The target was the crossover junction endodeoxyribonuclease RusA.

Target sequence: MRPTVRLQLPYPPSVNSYWRANGHRRFISKEGVAFTKEVDLIVKQSGAKSFGENRVAISVMIHPRSKRKFDLDNTLKAILDALMKAGMYNDDSQIDYIEIARGEAVPKGAAVIHLYDFIGEEHGSTK

Starting nanobody, numbered sequentially along the chain: QVQLQESGGGLVQPGGSLRLSCSASGSSIKNYFVGWYRQALGKQRELVANISLGSHANYIDSVKGRFTISRDNAKNMVYLQMNSLKPEDTAVYFCNAEAFKPLSSGGEYDYWGQGTQVTVSS

Predicted structure:
């Protein structure tokens, strides 16, 4: 079992601003591309190795830019997609456990991420 | 910002049980990812178990079914129940807490206790 990988990401774009439509196709928006590029740089600078084919768990704390209300789950898609594109794991289907919580507001916001091996129940468990 | 103190170690015969406690002060443990590590003489420190904010627990293969990590946020405590102890479990056990605060808030992002000795000997 490897140590937890801790990453501090910029505040993610919401799911509503992550995608755009062009005809009947959907693309990642300019905001989504910028976020994905920043996450890729953070991952590479961290030196963290990929989880490869392993089962993955993720714990997320979202620090908003202000005390204004926001939907916590609207931030998750961008984070998971960006981490996959940065090579932390190969496919979202490897993620077997997700938890996400709201933290205190900080200037410019942040998402603090812990990635770790998911180790499910041993006895009787089906994969 | 958080201070950790382990307790509950000692000498026990093979097959015995111990309950380790990690008492947190200075900050609420509910905002931390917590792990138990151990270091046997002459070896590197290894992760044994961890517990997420939502109390999802993970264990290394050698302790699965024997050890249980738990948290009591109201008492600011994390526990490691160790059953069916083996001589191979002999080590100093350390509590670790990893913060979810951004680094721009200052301070370190992880904190360690001083450790408690567990000795399993016939």
């Amino acid at each position: 079992m490897r140590p937890t990988v801790r990453l501090q990401l910029p505040y993610p774009p919401s799911v509503n601003s992550y995608w755009r439509a062009n005809g009947h196709r959907r693309f990642i928006s300019k905001e989504g591309v910028a976020f994905t590029k920043e996450v890729d740089l953070i991952v590479k600078q961290s030196g963290a190795k990929s989880f490869g084919e392993n089962r993955v768990a993720i714990s997320v704390m979202i620090h908003p830019r202000s005390k204004r209300k926001f939907d916590l789950d609207n931030t998750l898609k961008a984070i998971l997609d960006a981490l996959m594109k940065a090579g932390m794991y190969n496919d979202d289907s490897q993620i077997d456990y997700i938890e996400i919580a709201r933290g205190e507001a900080v200037p410019k916001g942040a998402a603090v991420i812990h990635l770790y091996d998911f180790i499910g129940e041993e006895h009787g468990s089906t994969k | 910002q958080v201070q950790l103190q382990e307790s509950g170690g000692g000498l026990v015969q093979p097959g015995g049980s111990l309950r380790l406690s990690c008492s947190a002060s200075g900050s609420s443990i509910k905002n931390y990812f917590v792990g138990w590590y151990r270091q046997a003489l002459g070896k590197q420190r290894e992760l044994v178990a961890n517990i997420s904010l939502g109390s999802h627990a993970n264990y290394i293969d050698s302790v699965k079914g024997r050890f249980t990590i738990s948290r009591d946020n109201a008492k600011n405590m994390v526990y490691l129940q160790m059953n069916s102890l083996k001589p191979e479990d002999t080590a100093v056990y350390f509590c670790n807490a990893e913060a979810f605060k951004p680094l721009s808030s200052g301070g370190e992002y992880d904190y360690w206790g001083q450790g408690t000795q567990v000795t399993v000997s016939s």

All structures and outcomes here were computed, not measured, with each effect inferred by comparing predicted interfaces.

## Mutant 1: S52I+L53I

The CDR2 pair S52I+L53I badly underperformed the starting sequence in silico and was dropped. Binder S52 had hydrogen-bonded to target E99, as had the backbone of L53, but the mutant could not be placed reliably on the target. Isoleucine lacks serine's hydroxyl and may have crowded this polar site, although the pair alone could not show which replacement was responsible.

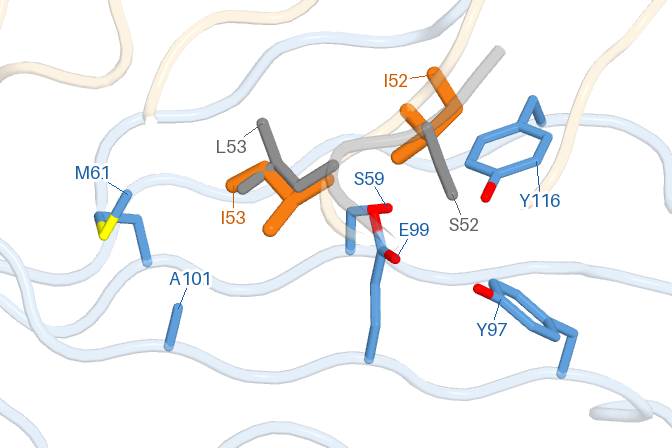
S52I+L53I near target Y97, E99 and Y116, with old side chains in gray, new ones in orange and target residues in blue. The close-ups each come from a single predicted structure, whose polar contacts are dashed; the text goes by what most predictions agree on, which may be fewer bonds.

## Mutant 2: F33W

With F33W in CDR1, the nanobody was far less likely to bind, by the model. Phenylalanine had rested against target H114 and Y116, whereas tryptophan left the binding arrangement uncertain. The larger ring probably did not fit, and the parent sequence kept F33.

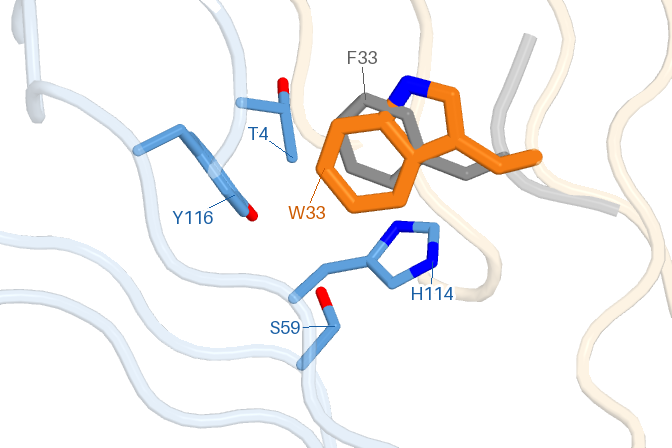
F33W beside target T4, H114 and Y116.

## Mutant 3: S52A+F100L

S52A+F100L underperformed in silico and was discarded. Alanine lost the hydrogen bond to target E99 and only grazed its surroundings. In CDR3, leucine retained F100's contacts with target M61, V112 and H114 and its backbone bond to H63, but no longer reached S59. Binder E98 also lost its hydrogen bond to target H114. New contacts from binder L53, G54 and H56 evidently did not compensate, and either replacement could have contributed to the decline.

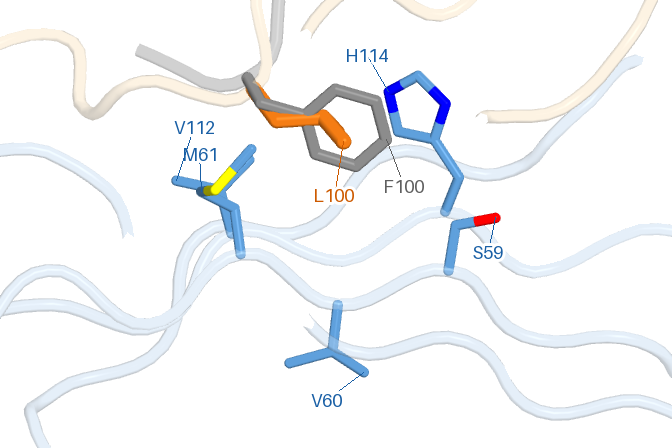
F100L among target S59, M61, V112 and H114.

## Mutant 4: Y59P

Y59P in CDR2 lowered the predicted likelihood of binding and was not kept. Both tyrosine and proline only brushed target M1 and I119. Elsewhere, binder E98 gained a salt bridge to target R6, while binder P102 lost contact with target V112. Direct contacts explained little, but proline may have strained the nanobody's backbone.

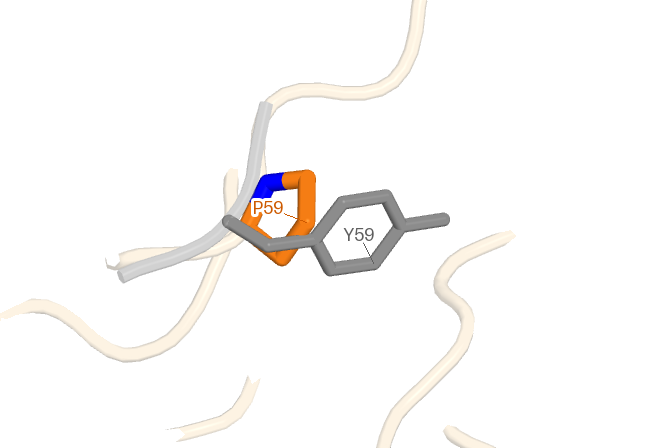
Y59P, with no target residue close enough to be drawn.

## Mutant 5: E98H

E98H in CDR3 performed on a par with the parent sequence in silico, so glutamate stayed. Histidine still lay against target H114 but gave up glutamate's hydrogen bond to it. That bond therefore seemed dispensable while the side chains remained in contact.

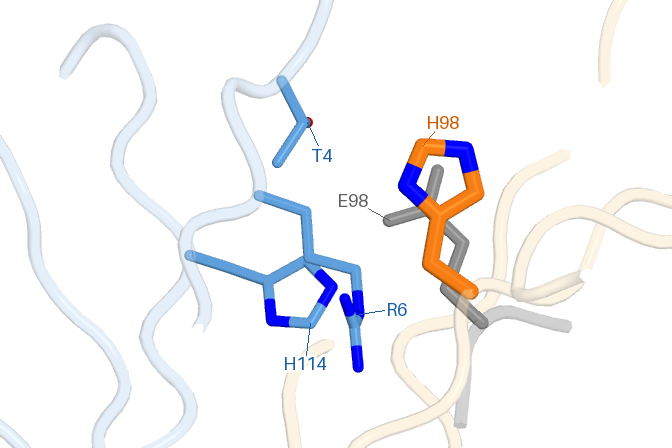
E98H near target T4, R6 and H114.

## Mutant 6: A99F

By the model, A99F in CDR3 made binding less likely, and it was set aside. Binder A99 had hydrogen-bonded to target R6 through its backbone, and the mutant had no dependable placement. A bulky ring may have disturbed the loop shape that presented this backbone.

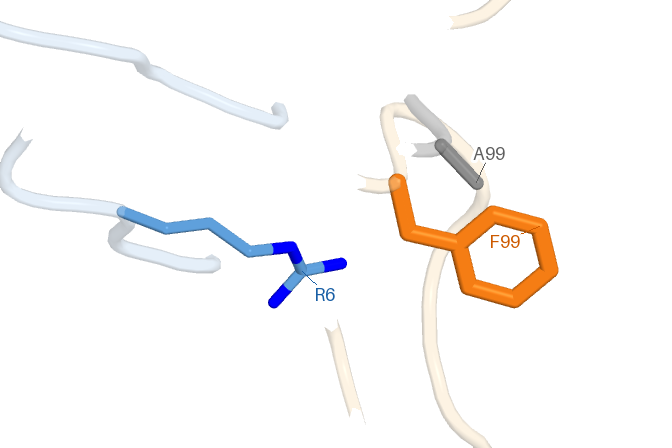
A99F beside target R6.

## Mutant 7: L53I

L53I alone made no appreciable difference in silico and was not adopted. Isoleucine preserved the backbone bond to target E99 and also leaned against that residue. This tolerance pointed to S52I, alone or in combination, as the likely problem in mutant 1.

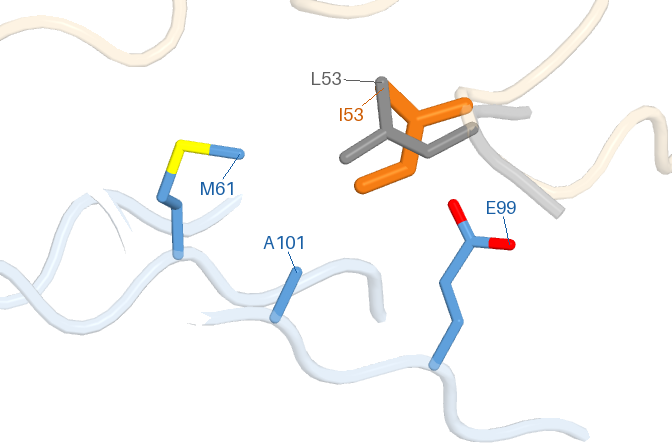
L53I near target M61, E99 and A101.

## Mutant 8: H56F

H56F in CDR2 outperformed the starting design in silico and became the parent sequence. Histidine had contacted target Y97 and F118, and phenylalanine extended this to Y116. Binder F33 also picked up target T4. A nonpolar ring plausibly suited this aromatic patch better than the polar imidazole did.

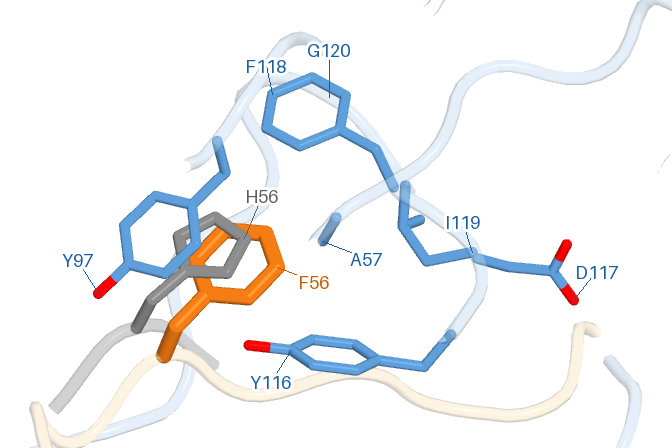
H56F among target Y97, Y116 and F118.

## Mutant 9: K101E

Adding K101E in CDR3 made the nanobody more likely to bind, by the model, and it was carried forward. The backbone bond to target R6 persisted, and binder L53 gained contact with target M61. Removing a positive charge in the neighborhood of the arginine may have helped, but no new salt bridge appeared, so the contacts did not establish the cause.

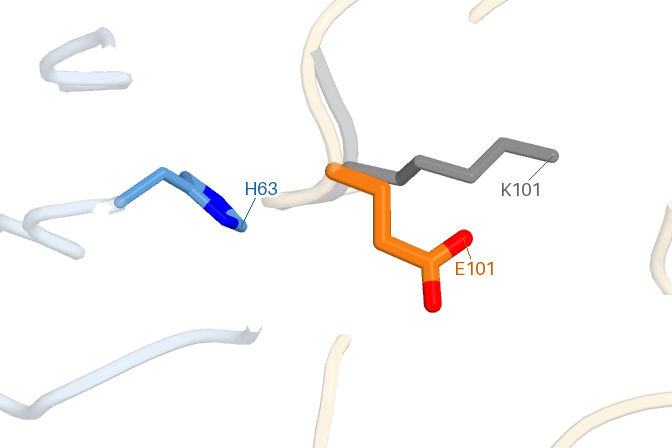
K101E near target H63.

## Mutant 10: F33L+S52N

In silico, F33L+S52N underperformed the parent sequence, which remained H56F+K101E. Leucine kept F33's contacts with target T4, H114 and Y116. Asparagine still touched target E99 but hydrogen-bonded to Y116 instead. Binder L53 gained contact with target E99, while binder F56 lost target Y116. The redirected bond may have unsettled CDR2, although the smaller side chain at 33 could also have mattered.

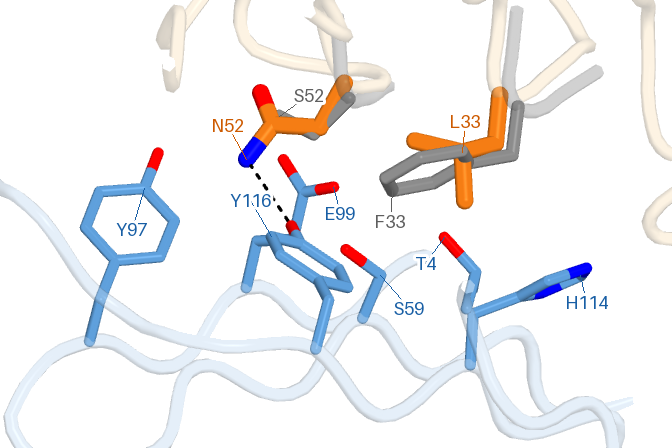
F33L+S52N near target T4, E99, H114 and Y116.

## Mutant 11: G54F

G54F in CDR2 left the predicted likelihood of binding about level and was not taken up. Phenylalanine maintained glycine's backbone bond to target E99 and added side-chain contact with target E99 and A101. There was apparently room for a ring, but the extra contact brought no clear benefit.

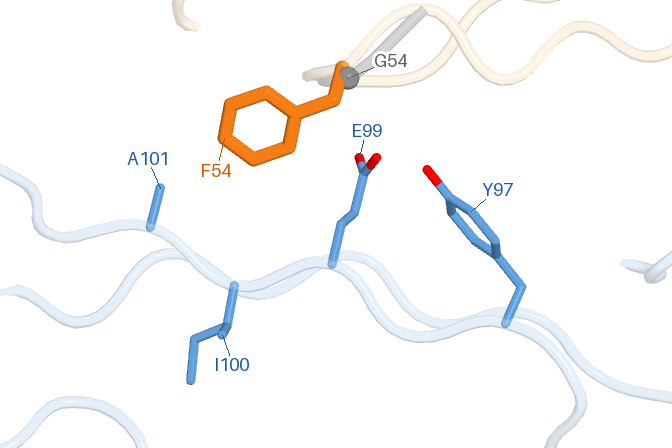
G54F beside target E99 and A101.

## Mutant 12: V34F+G54F

V34F+G54F outperformed the parent sequence in silico, and both replacements were retained. Binder F54 made the same contacts as in mutant 11, and neither valine nor phenylalanine at CDR1 position 34 steadily touched the target. Target M61 was now contacted by binder N31 instead of L53. Because G54F alone had been neutral, the gain appeared to need V34F, perhaps through a shift in CDR1. Whether it also needed F54 was untested.

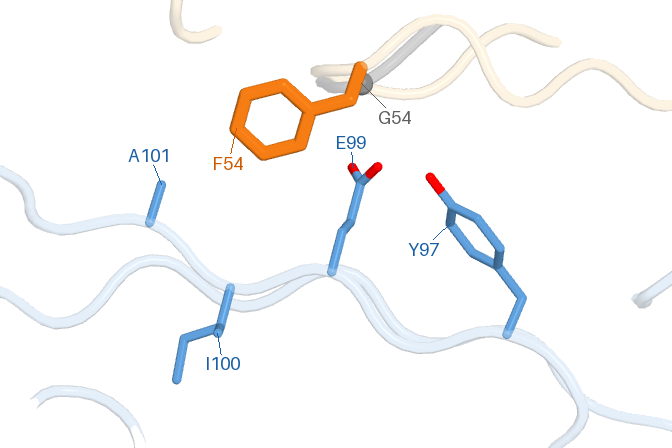
G54F from the V34F+G54F mutant, beside target E99 and A101.

## Mutant 13: A99S+L103V

The CDR3 pair A99S+L103V raised the modelled likelihood of binding and joined the parent sequence. Binder positions 99 and 103 kept their backbone bonds to target R6 and Q8, respectively, while binder E98 lost its hydrogen bond to target H114. These contacts did not explain the gain. The loop's conformational preferences may have changed, but neither replacement could be credited individually.

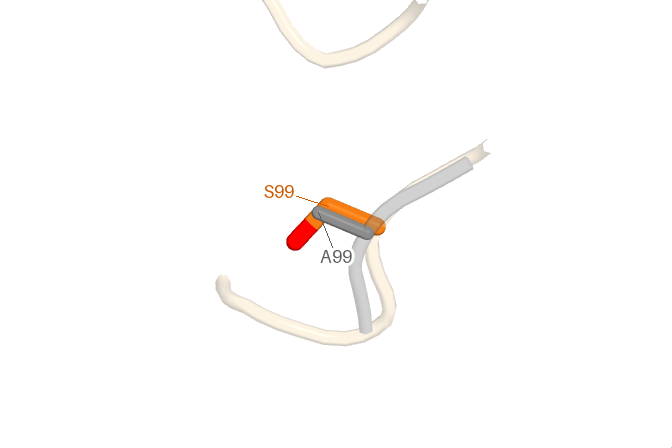
A99S, with no target residue close enough to be drawn.

## Mutant 14: S55T+N58D

With S55T+N58D in CDR2, the mutant was far less likely to bind, by the model, and was rejected. Position 55 had no sustained target contact before or after. Binder N58 had hydrogen-bonded to the backbone of target I119 and G120, whereas aspartate merely lay against I119. Aspartate lacks the amide's hydrogen-bond donor and brought negative charge toward an acidic stretch of the target. That made N58D the likelier cause, though it was not isolated. A restored bond from binder E98 to target H114 and a new contact from binder F100 to target V60 did not offset the loss.

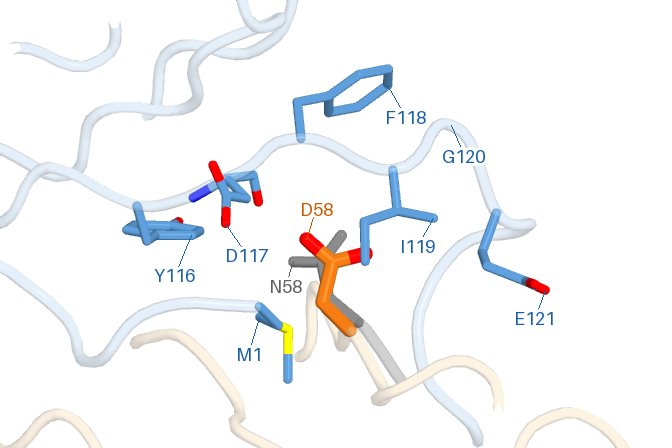
N58D near target I119, G120 and E121.

## Mutant 15: S99T

S99T in CDR3 roughly matched the parent sequence in silico, so serine stayed. The backbone bond to target R6 held. Binder L53 regained target M61 and binder E98 its bond to target H114, while binder P102 lost contact with target Q8. Position 99 thus appeared to accommodate small side chains, in contrast to the earlier phenylalanine.

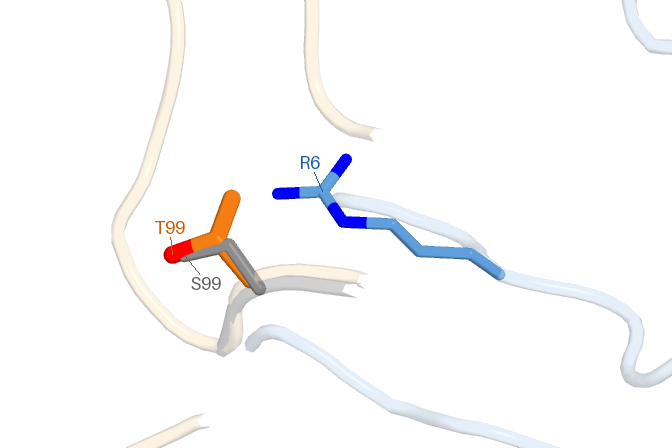
S99T beside target R6.

## What the predictions favored

The best design was mutant 13, carrying V34F+G54F+H56F+A99S+K101E+L103V. It far outperformed the starting nanobody in silico, and its interface was predicted with confidence.

Final sequence: QVQLQESGGGLVQPGGSLRLSCSASGSSIKNYFFGWYRQALGKQRELVANISLFSFANYIDSVKGRFTISRDNAKNMVYLQMNSLKPEDTAVYFCNAESFEPVSSGGEYDYWGQGTQVTVSS

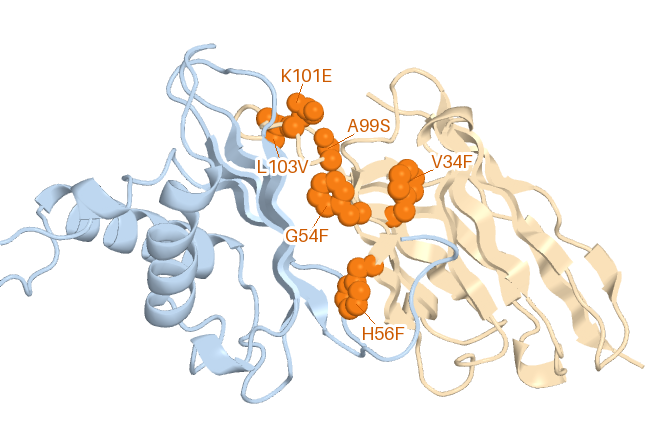
The final complex, with the target in pale blue, the binder in pale orange and side chains that differ from the start as orange spheres.

The predictions favored phenylalanine at binder 56 against target Y97, Y116 and F118, and at 33 against T4, H114 and Y116. In CDR3, F100 covered target S59, M61, V112 and H114, while P102 met Q8, H63, V106, A110 and V112. Short polar side chains anchored CDR2, with S52 bonding to target E99 and N58 to the backbone of I119 and G120. Every mutant that altered either fared worse, though always alongside another replacement.

Backbone bonds ran from binder 53 and 54 to target E99, and from 99, 101 and 103 to target R6 and Q8. Here the predictions favored a small residue at 99 and glutamate over lysine at 101. The pairs V34F+G54F and A99S+L103V were best kept intact, whereas binder E98's bond to target H114 appeared optional. The changes to avoid, by the model, were tryptophan at 33, phenylalanine at 99, proline at 59, and probably any that broke the hydrogen bonds of S52 or N58.